Engineer: The target is ESX-1 secretion-associated protein EspH, from Mycobacteriaceae.

Target sequence: MPLIDPGDDWEDAGSDLDALVAPEEDPGPEIPVVQVTNPSGTITITANLDGSIARVALTPAVTRWTESELAAAITELAEVAAKRATAVMHVTVVEMFVAQGVDRTEAREFVSSNMPFATPAQADAALEELSARYAHEGR

Starting minibinder: NPYLFPLDPFKTPEAVREAVKEFVELVYYYLRILRAKEQGDKEDLERVRRALLRLRAKSKSSQVKLFVEVLLGIIDR

Backbone model:
């Protein structure tokens, strides 16, 4: 059993578009995404596995913020989302190396040193820091 | 073990960017292979095989080509 999928979001989520899927011979790049919502529930960011931002969703509650405050909050959340997304890459690439007989410690070191992917620990730390900041600021 | 030779570092920011895109595709195909094998979906495995062969043909990265061979081997197990 692979260790890279403890709770995945690439499972069929019941898209209404399933009935419209054309028969295709090429599986196409349907790549899983990572979604992060700030603790106050006012901003949700969707990131691609390469760390790029696919979507920013705002609730009306953000209209009470200055433009500068909103930009900072979006930037902060986007960095967390990118770290979480690239940590999925980190874990998966390591497991691909391990599946081919590379020592796990060596694979982790290579990925950490040569690829722009956050470690799972860095992603967890970033999320914890974000949550702590929201708790202290009362947002 | 052919997978113990030194892994080449990426030499330029452009090379890093290109490798990241192709590694994202590799991760997607790996996860899809695991799902397809678990479900017994042989037709989907063949679709992934064709996609992997196209990636191997277009990629300039020896590491990407290595991992394509890895994934093709997993399909056949």

Analyst: All structures and binding effects here are computed predictions, not laboratory measurements.

Engineer: Leu26, in the binder's first helix, grazes target Met96. Is Leu26→Ser worth synthesizing for tighter binding?

Analyst: Probably not; predicted binding looks unchanged, so the start remains the working design. Serine makes no lasting contact and the binder shifts. The leucine's light touch apparently contributes little.

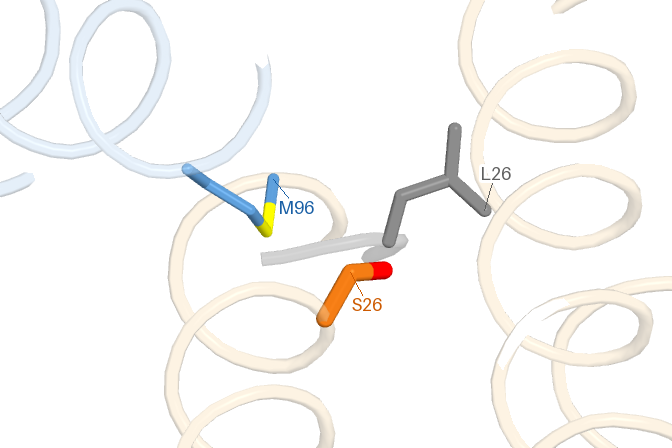
Leu26→Ser near target Met96, with the old side chain gray, the new one orange and the target blue. Only one of the repeated predictions is pictured each time, with dashes for its possible hydrogen bonds; the discussion ignores those that don't recur across predictions.

Engineer: Binder Val27 rests on target Met89 and Thr92, binder Arg32 hydrogen-bonds to the backbone of target Pro27, and binder Val70 meets target Gln100. If I introduce Val27→Ser + Arg32→Gln + Val70→Glu, does binding go down?

Analyst: Yes, it is predicted to drop. The binder cannot be placed reliably, so its contacts are unknown. Making two nonpolar contact residues polar may contribute.

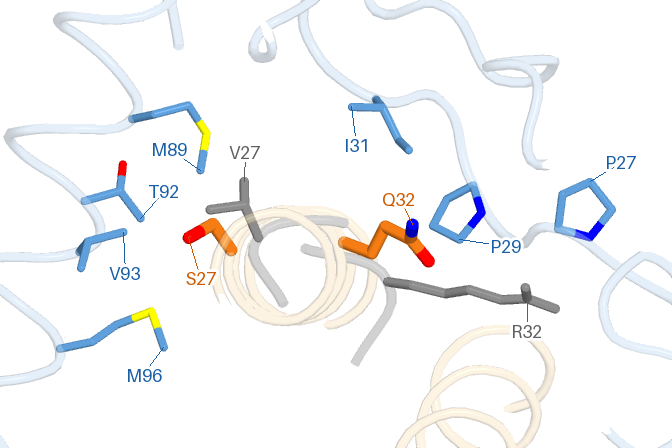
Val27→Ser + Arg32→Gln, with target residues including Pro27, Met89 and Thr92.

Engineer: Neither Phe5, in the binder's opening loop, nor Gln39, in its first helix, holds a steady contact. What affinity change is expected for Phe5→Lys + Gln39→Arg?

Analyst: A predicted increase, making this the working design. Lys5 only brushes target Phe110 and Arg39 stays free, but the binder moves, bringing its Tyr3 onto target Phe97 and its Leu4 onto target Phe110. Added positive charge may suit this acidic target, though neither mutation can be credited alone.

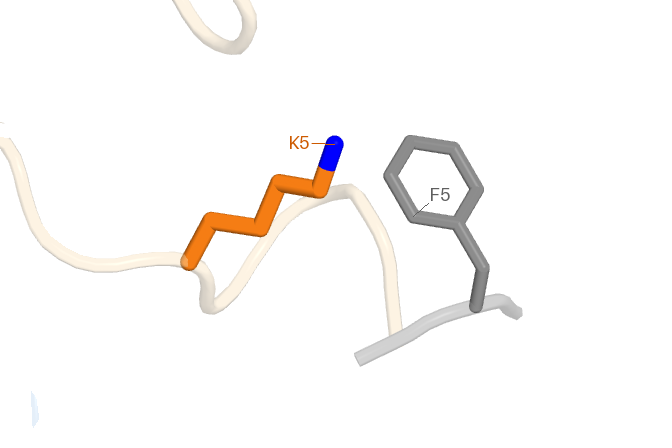
Phe5→Lys, with the old binder overlaid on the new pose and no target residue close enough to draw.

Engineer: Binder Leu4 now lies against target Phe97, Val102 and Phe110. Does Leu4→Phe compromise recognition?

Analyst: Yes, predicted recognition suffers. The ring keeps those partners and reaches target Glu106, yet the binder shifts. Leucine's smaller, branched shape probably fits this patch better.

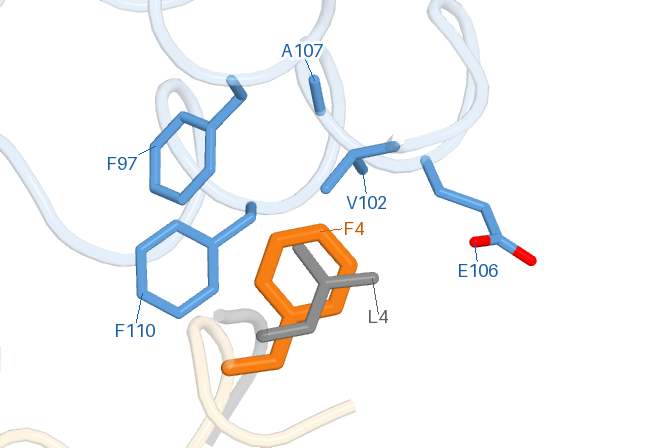
Leu4→Phe among target Phe97, Val102, Glu106 and Phe110.

Engineer: The binder's last residue, Arg77, has no stable partner. Does Arg77→Asn bind more tightly than the working design?

Analyst: Yes, far more tightly in the prediction, and it is carried forward. Asn77 hydrogen-bonds to target Gln100, while binder Phe10 and Val16 settle onto target Pro116. The short amide plausibly fastens the tail and helps reseat the binder.

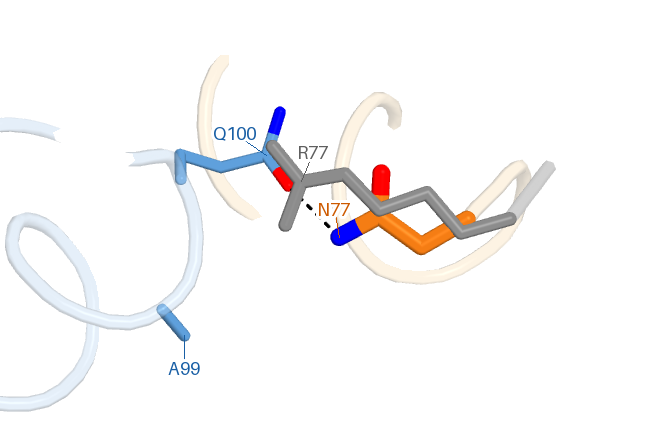
Arg77→Asn beside target Ala99 and Gln100.

Engineer: Tyr28, in the binder's first helix, lies on target Pro29 and Ile31. Would Tyr28→Leu be preferred for engaging the target?

Analyst: No, the working design is predicted to bind far better. Leucine leaves both partners and only skims target Leu49 as the binder moves. It probably cannot replace the ring's broad surface against this target loop.

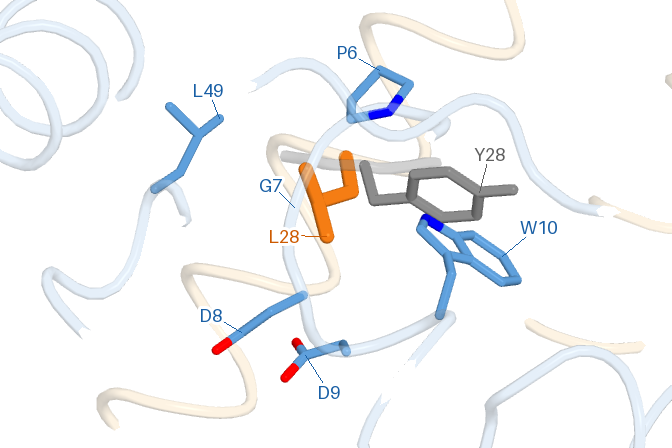
Tyr28→Leu, with target residues including Pro6, Trp10 and Leu49.

Engineer: One turn along, binder Arg32 leans on target Pro29. Is Arg32→Glu worth making for tighter binding?

Analyst: No, it is expected to bind far worse. Glutamate loses the contact, and binder Tyr28 and Leu31 also release that proline. The target loop is rich in acidic residues, so repulsion is a likely cause.

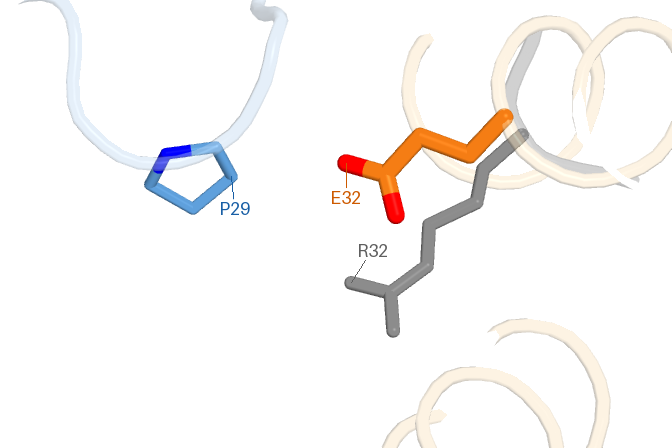
Arg32→Glu near target Pro29.

Engineer: Back to binder Tyr28, on target Pro29 and Ile31. If I introduce Tyr28→Pro, does binding go down?

Analyst: Yes, predicted binding drops sharply. Proline keeps both partners, but binder Leu31 and Arg32 lose target Pro29. Lacking a backbone amide hydrogen, proline may disturb the helix that presents them.

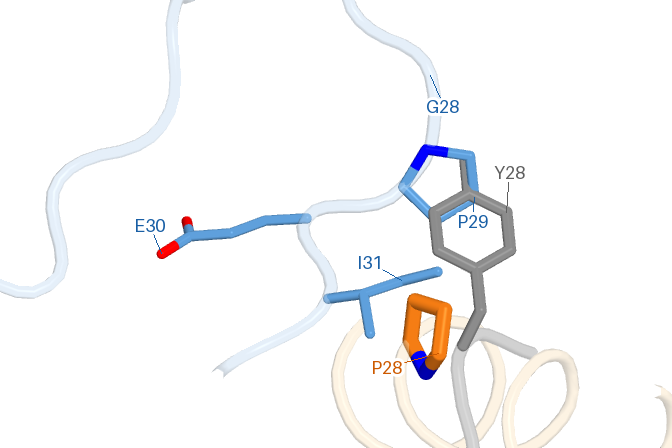
Tyr28→Pro beside target Gly28, Pro29, Glu30 and Ile31.

Engineer: Tyr28→Phe removes only the hydroxyl from that same ring. What is the expected affinity change?

Analyst: A large predicted decrease. The ring now meets target Glu30 and Ile31, binder Leu31 and Arg32 leave target Pro29, and binder Arg35 loses its salt bridge to target Asp26. The hydroxyl seems to matter, though no modelled hydrogen bond explains why.

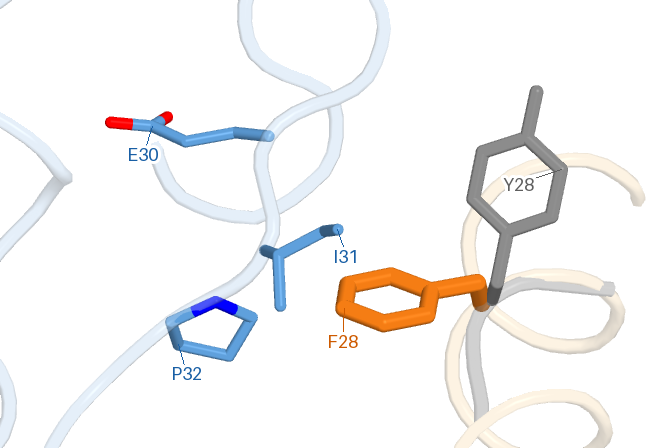
Tyr28→Phe beside target Glu30, Ile31 and Pro32.

Engineer: Leu31, on the same binder helix, also touches target Pro29. Does Leu31→Gly compromise recognition?

Analyst: Yes, severely, according to the prediction. The contact vanishes, the binder shifts, and its Phe23 loses target Met89 and Phe117. Glycine removes nonpolar surface and probably loosens the helix.

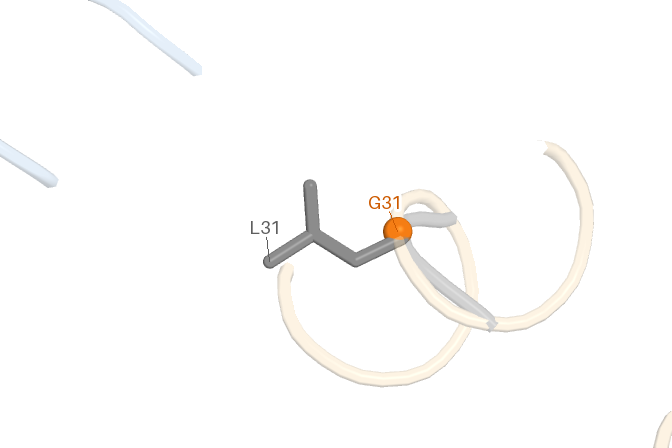
Leu31→Gly, with the old binder overlaid on the new pose and no target residue within drawing range.

Engineer: Besides Leu31 on that proline, the binder has third-helix Gln63 on target Met115 and Leu66 on target Phe97 and Phe110. Does Leu31→Phe + Gln63→Tyr + Leu66→Phe bind more tightly?

Analyst: No, far less tightly, as modelled. Binder Phe31 merely grazes target Pro32 and Thr92. The new Tyr63 meets target Phe110, and the new Phe66 meets target Phe97 and Gln100. The combined bulk may be what displaces the binder.

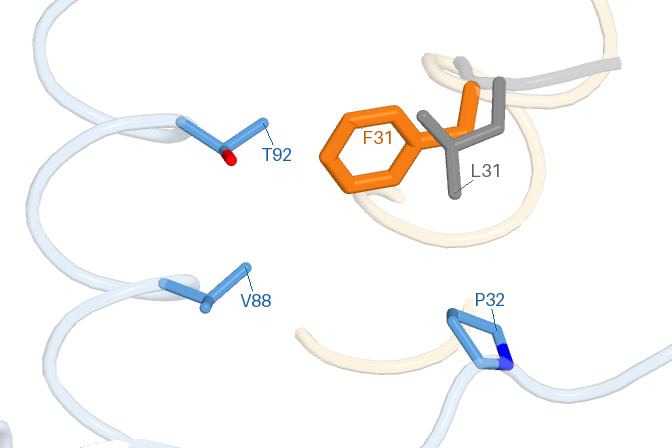
Leu31→Phe near target Pro32, Val88 and Thr92.

Engineer: Binder Tyr3 touches target Phe97 and hydrogen-bonds to target Gln100, while binder Leu7 rests on target Phe110 and Asn114. Would Tyr3→Phe + Leu7→Met be preferred?

Analyst: No, predicted binding strongly favors the working design. Phe3 keeps the packing without the hydrogen bond, and Met7 only brushes target Phe110, Asn114 and Met115. Either loss could loosen the opening loop.

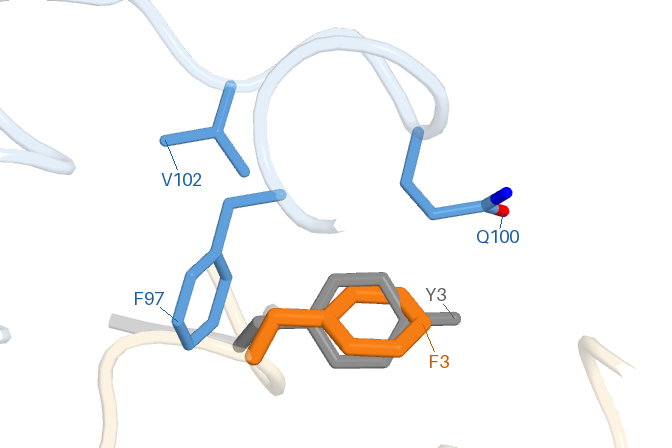
Tyr3→Phe beside target Phe97, Gln100 and Val102.

Engineer: Binder Phe23, in the first helix, nestles among target Met89, Val93, Met115 and Phe117. Binder Arg39 now forms a salt bridge with target Asp26, and binder Gln63 touches target Met115. Is Phe23→Tyr + Arg39→Glu + Gln63→Ser worth synthesizing?

Analyst: No, its computed binding is far worse. Tyr23 retains only target Val93 and Met115, and the other two positions disengage. A hydroxyl in a greasy pocket and a negative charge near aspartate are both plausible penalties.

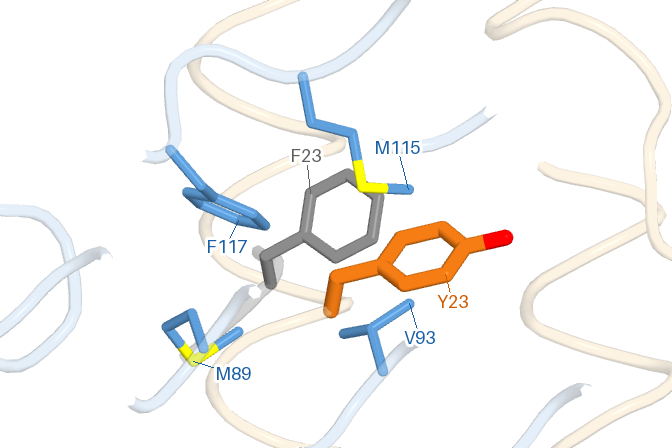
Phe23→Tyr among target Met89, Val93, Met115 and Phe117.

Engineer: Binder Ile74, in the third helix, contacts target Met96, Ala99 and Gln100. Its backbone and binder Asn77 both hydrogen-bond to that glutamine. With Ile74→Gly + Asn77→Gly, does binding go down?

Analyst: Yes, the predicted drop is steep. Neither glycine holds the target, and the binder shifts. Lost side chains and added flexibility probably undo this end's anchorage.

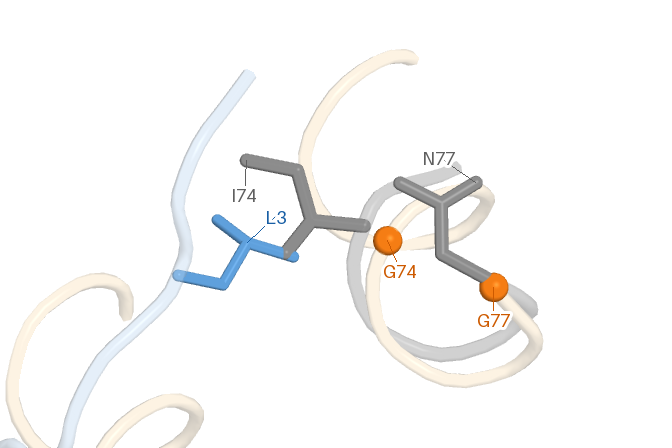
Ile74→Gly + Asn77→Gly, with target Leu3 drawn and the old binder overlaid on the new pose.

Engineer: Binder Leu4 touches target Phe97, Val102, Glu106 and Phe110, and binder Phe23 occupies its nonpolar pocket. What affinity change is expected for Leu4→Phe + Phe23→Gln?

Analyst: A large computed decrease, with no trustworthy pose to inspect. Leu4→Phe is unfavorable alone in an earlier variant, and a polar amide probably suits the pocket poorly.

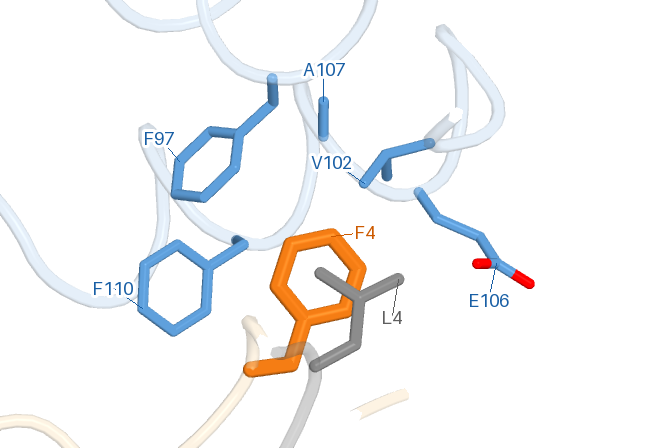
Leu4→Phe, with target Phe97, Val102, Glu106 and Phe110.

Engineer: Binder Arg35, in the first helix, pairs with target Asp26 and lies against target Gly28. Does Arg35→Glu compromise recognition?

Analyst: Yes, predicted recognition is much poorer. Both contacts disappear and the binder moves. As at binder position 32, reversing the charge likely turns attraction to the acidic loop into repulsion.

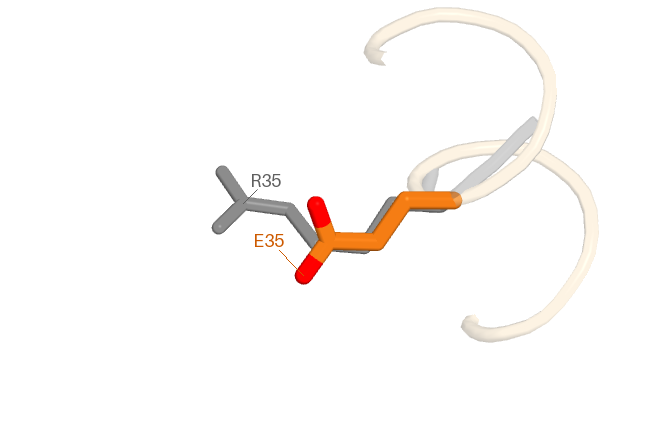
Arg35→Glu, with the old binder overlaid on the new pose and no target residue near enough to show.

Engineer: Binder Val20 touches target Asp50; binder Phe67 covers target Val93, Met96, Phe97 and Met115; and binder Ile74 meets target Met96, Ala99 and Gln100. Does Val20→Met + Phe67→Val + Ile74→Val bind more tightly?

Analyst: Yes, it is predicted to, and it becomes the working design. Met20 reaches from the first helix to target Thr86 and Phe117 as well as Asp50. Val67 only skims the old ring's partners, and Val74 keeps target Ala99 and Gln100. Binder Asn77 gains a hydrogen bond to the backbone of target Ala99. Longer reach on one helix and less bulk on the other may improve the seating, but the contributions cannot be separated.

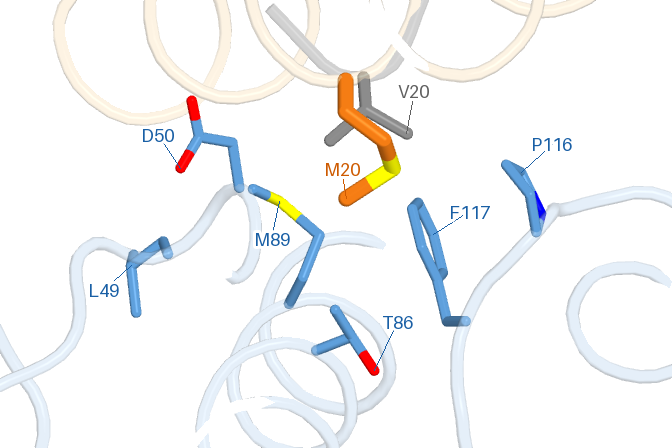
Val20→Met, with target residues including Asp50, Thr86 and Phe117.

Engineer: Binder Val24 sits against target Ile31, Leu49 and Asp50, binder Tyr30 rests on target Met96, and binder Gly73 grazes target Gln100. Would Val24→Trp + Tyr30→His + Gly73→Tyr be preferred?

Analyst: No, the working design binds better in the prediction. Trp24 trades target Leu49 for Asn48, while His30 keeps its partner. Tyr73 presses on target Gln100, which loses hydrogen bonds to binder Tyr3 and Val74; binder Asn77 also loses its bond to target Ala99. Crowding of that network may be responsible.

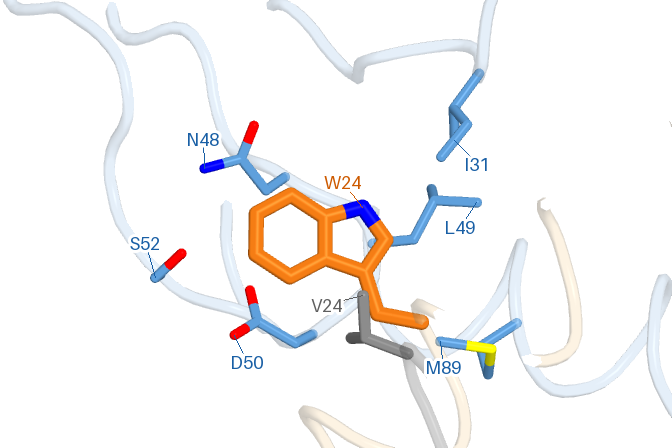
Val24→Trp among target Ile31, Asn48, Leu49 and Asp50.

Engineer: Binder Phe23 now contacts target Met89, Met115, Pro116 and Phe117, and binder Tyr28 still lies on target Pro29 and Ile31. Is Phe23→Tyr + Tyr28→Leu worth making?

Analyst: No, it is expected to bind worse. Tyr23 loses target Pro116, and Leu28 meets target Pro6 and Pro32 in place of the old partners. Tyr28→Leu is harmful alone in an earlier variant and could account for the decline.

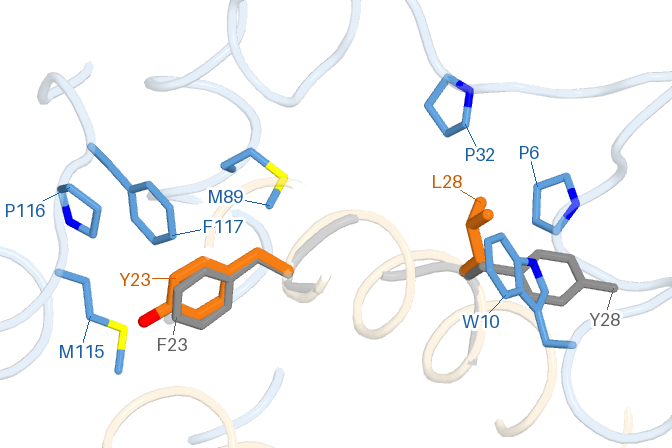
Phe23→Tyr + Tyr28→Leu, with target residues including Pro6, Pro32, Met89 and Phe117.

Engineer: Which design ranks best overall?

Analyst: The one carrying Phe5→Lys + Val20→Met + Gln39→Arg + Phe67→Val + Ile74→Val + Arg77→Asn. It is predicted to bind far better than the start, with a confidently modelled interface.

Its sequence: NPYLKPLDPFKTPEAVREAMKEFVELVYYYLRILRAKERGDKEDLERVRRALLRLRAKSKSSQVKLVVEVLLGVIDN

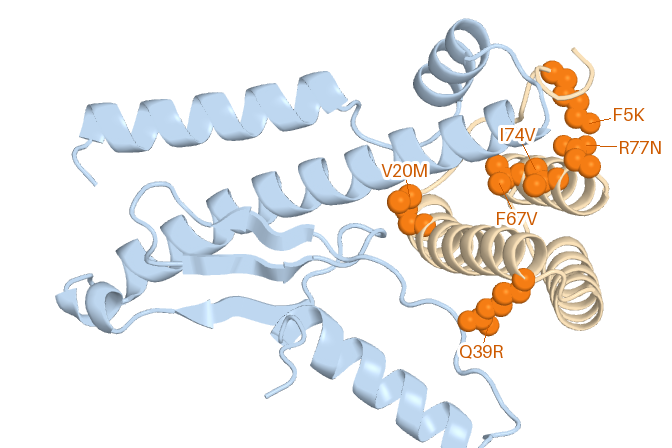
The final complex, with the target pale blue, the binder pale orange and side chains that differ from the start as orange spheres.

Engineer: What does this target want from a binder?

Analyst: The predictions favor a nonpolar center on the first helix: binder Phe23 against target Met89, Met115 and Phe117, flanked by binder Met20, Val24 and Val27. Binder Leu4, Leu7 and Leu66 cover the patch around target Phe97 and Phe110.

Along the target's acidic loop, they favor binder Tyr28, Leu31 and Arg32 on target Pro29, with binder Arg35 and Arg39 pairing with target Asp26. Around target Gln100, they favor hydrogen bonds from binder Tyr3, Asn77 and the Val74 backbone.

On the binder, they argue against glutamate at 32 or 35, glycine at 31, phenylalanine at 4, and replacing Tyr28, even with phenylalanine. Polar groups at 23, a bulky residue at 73 and glycines at 74 and 77 also look unfavorable, though that evidence comes only from combined mutations.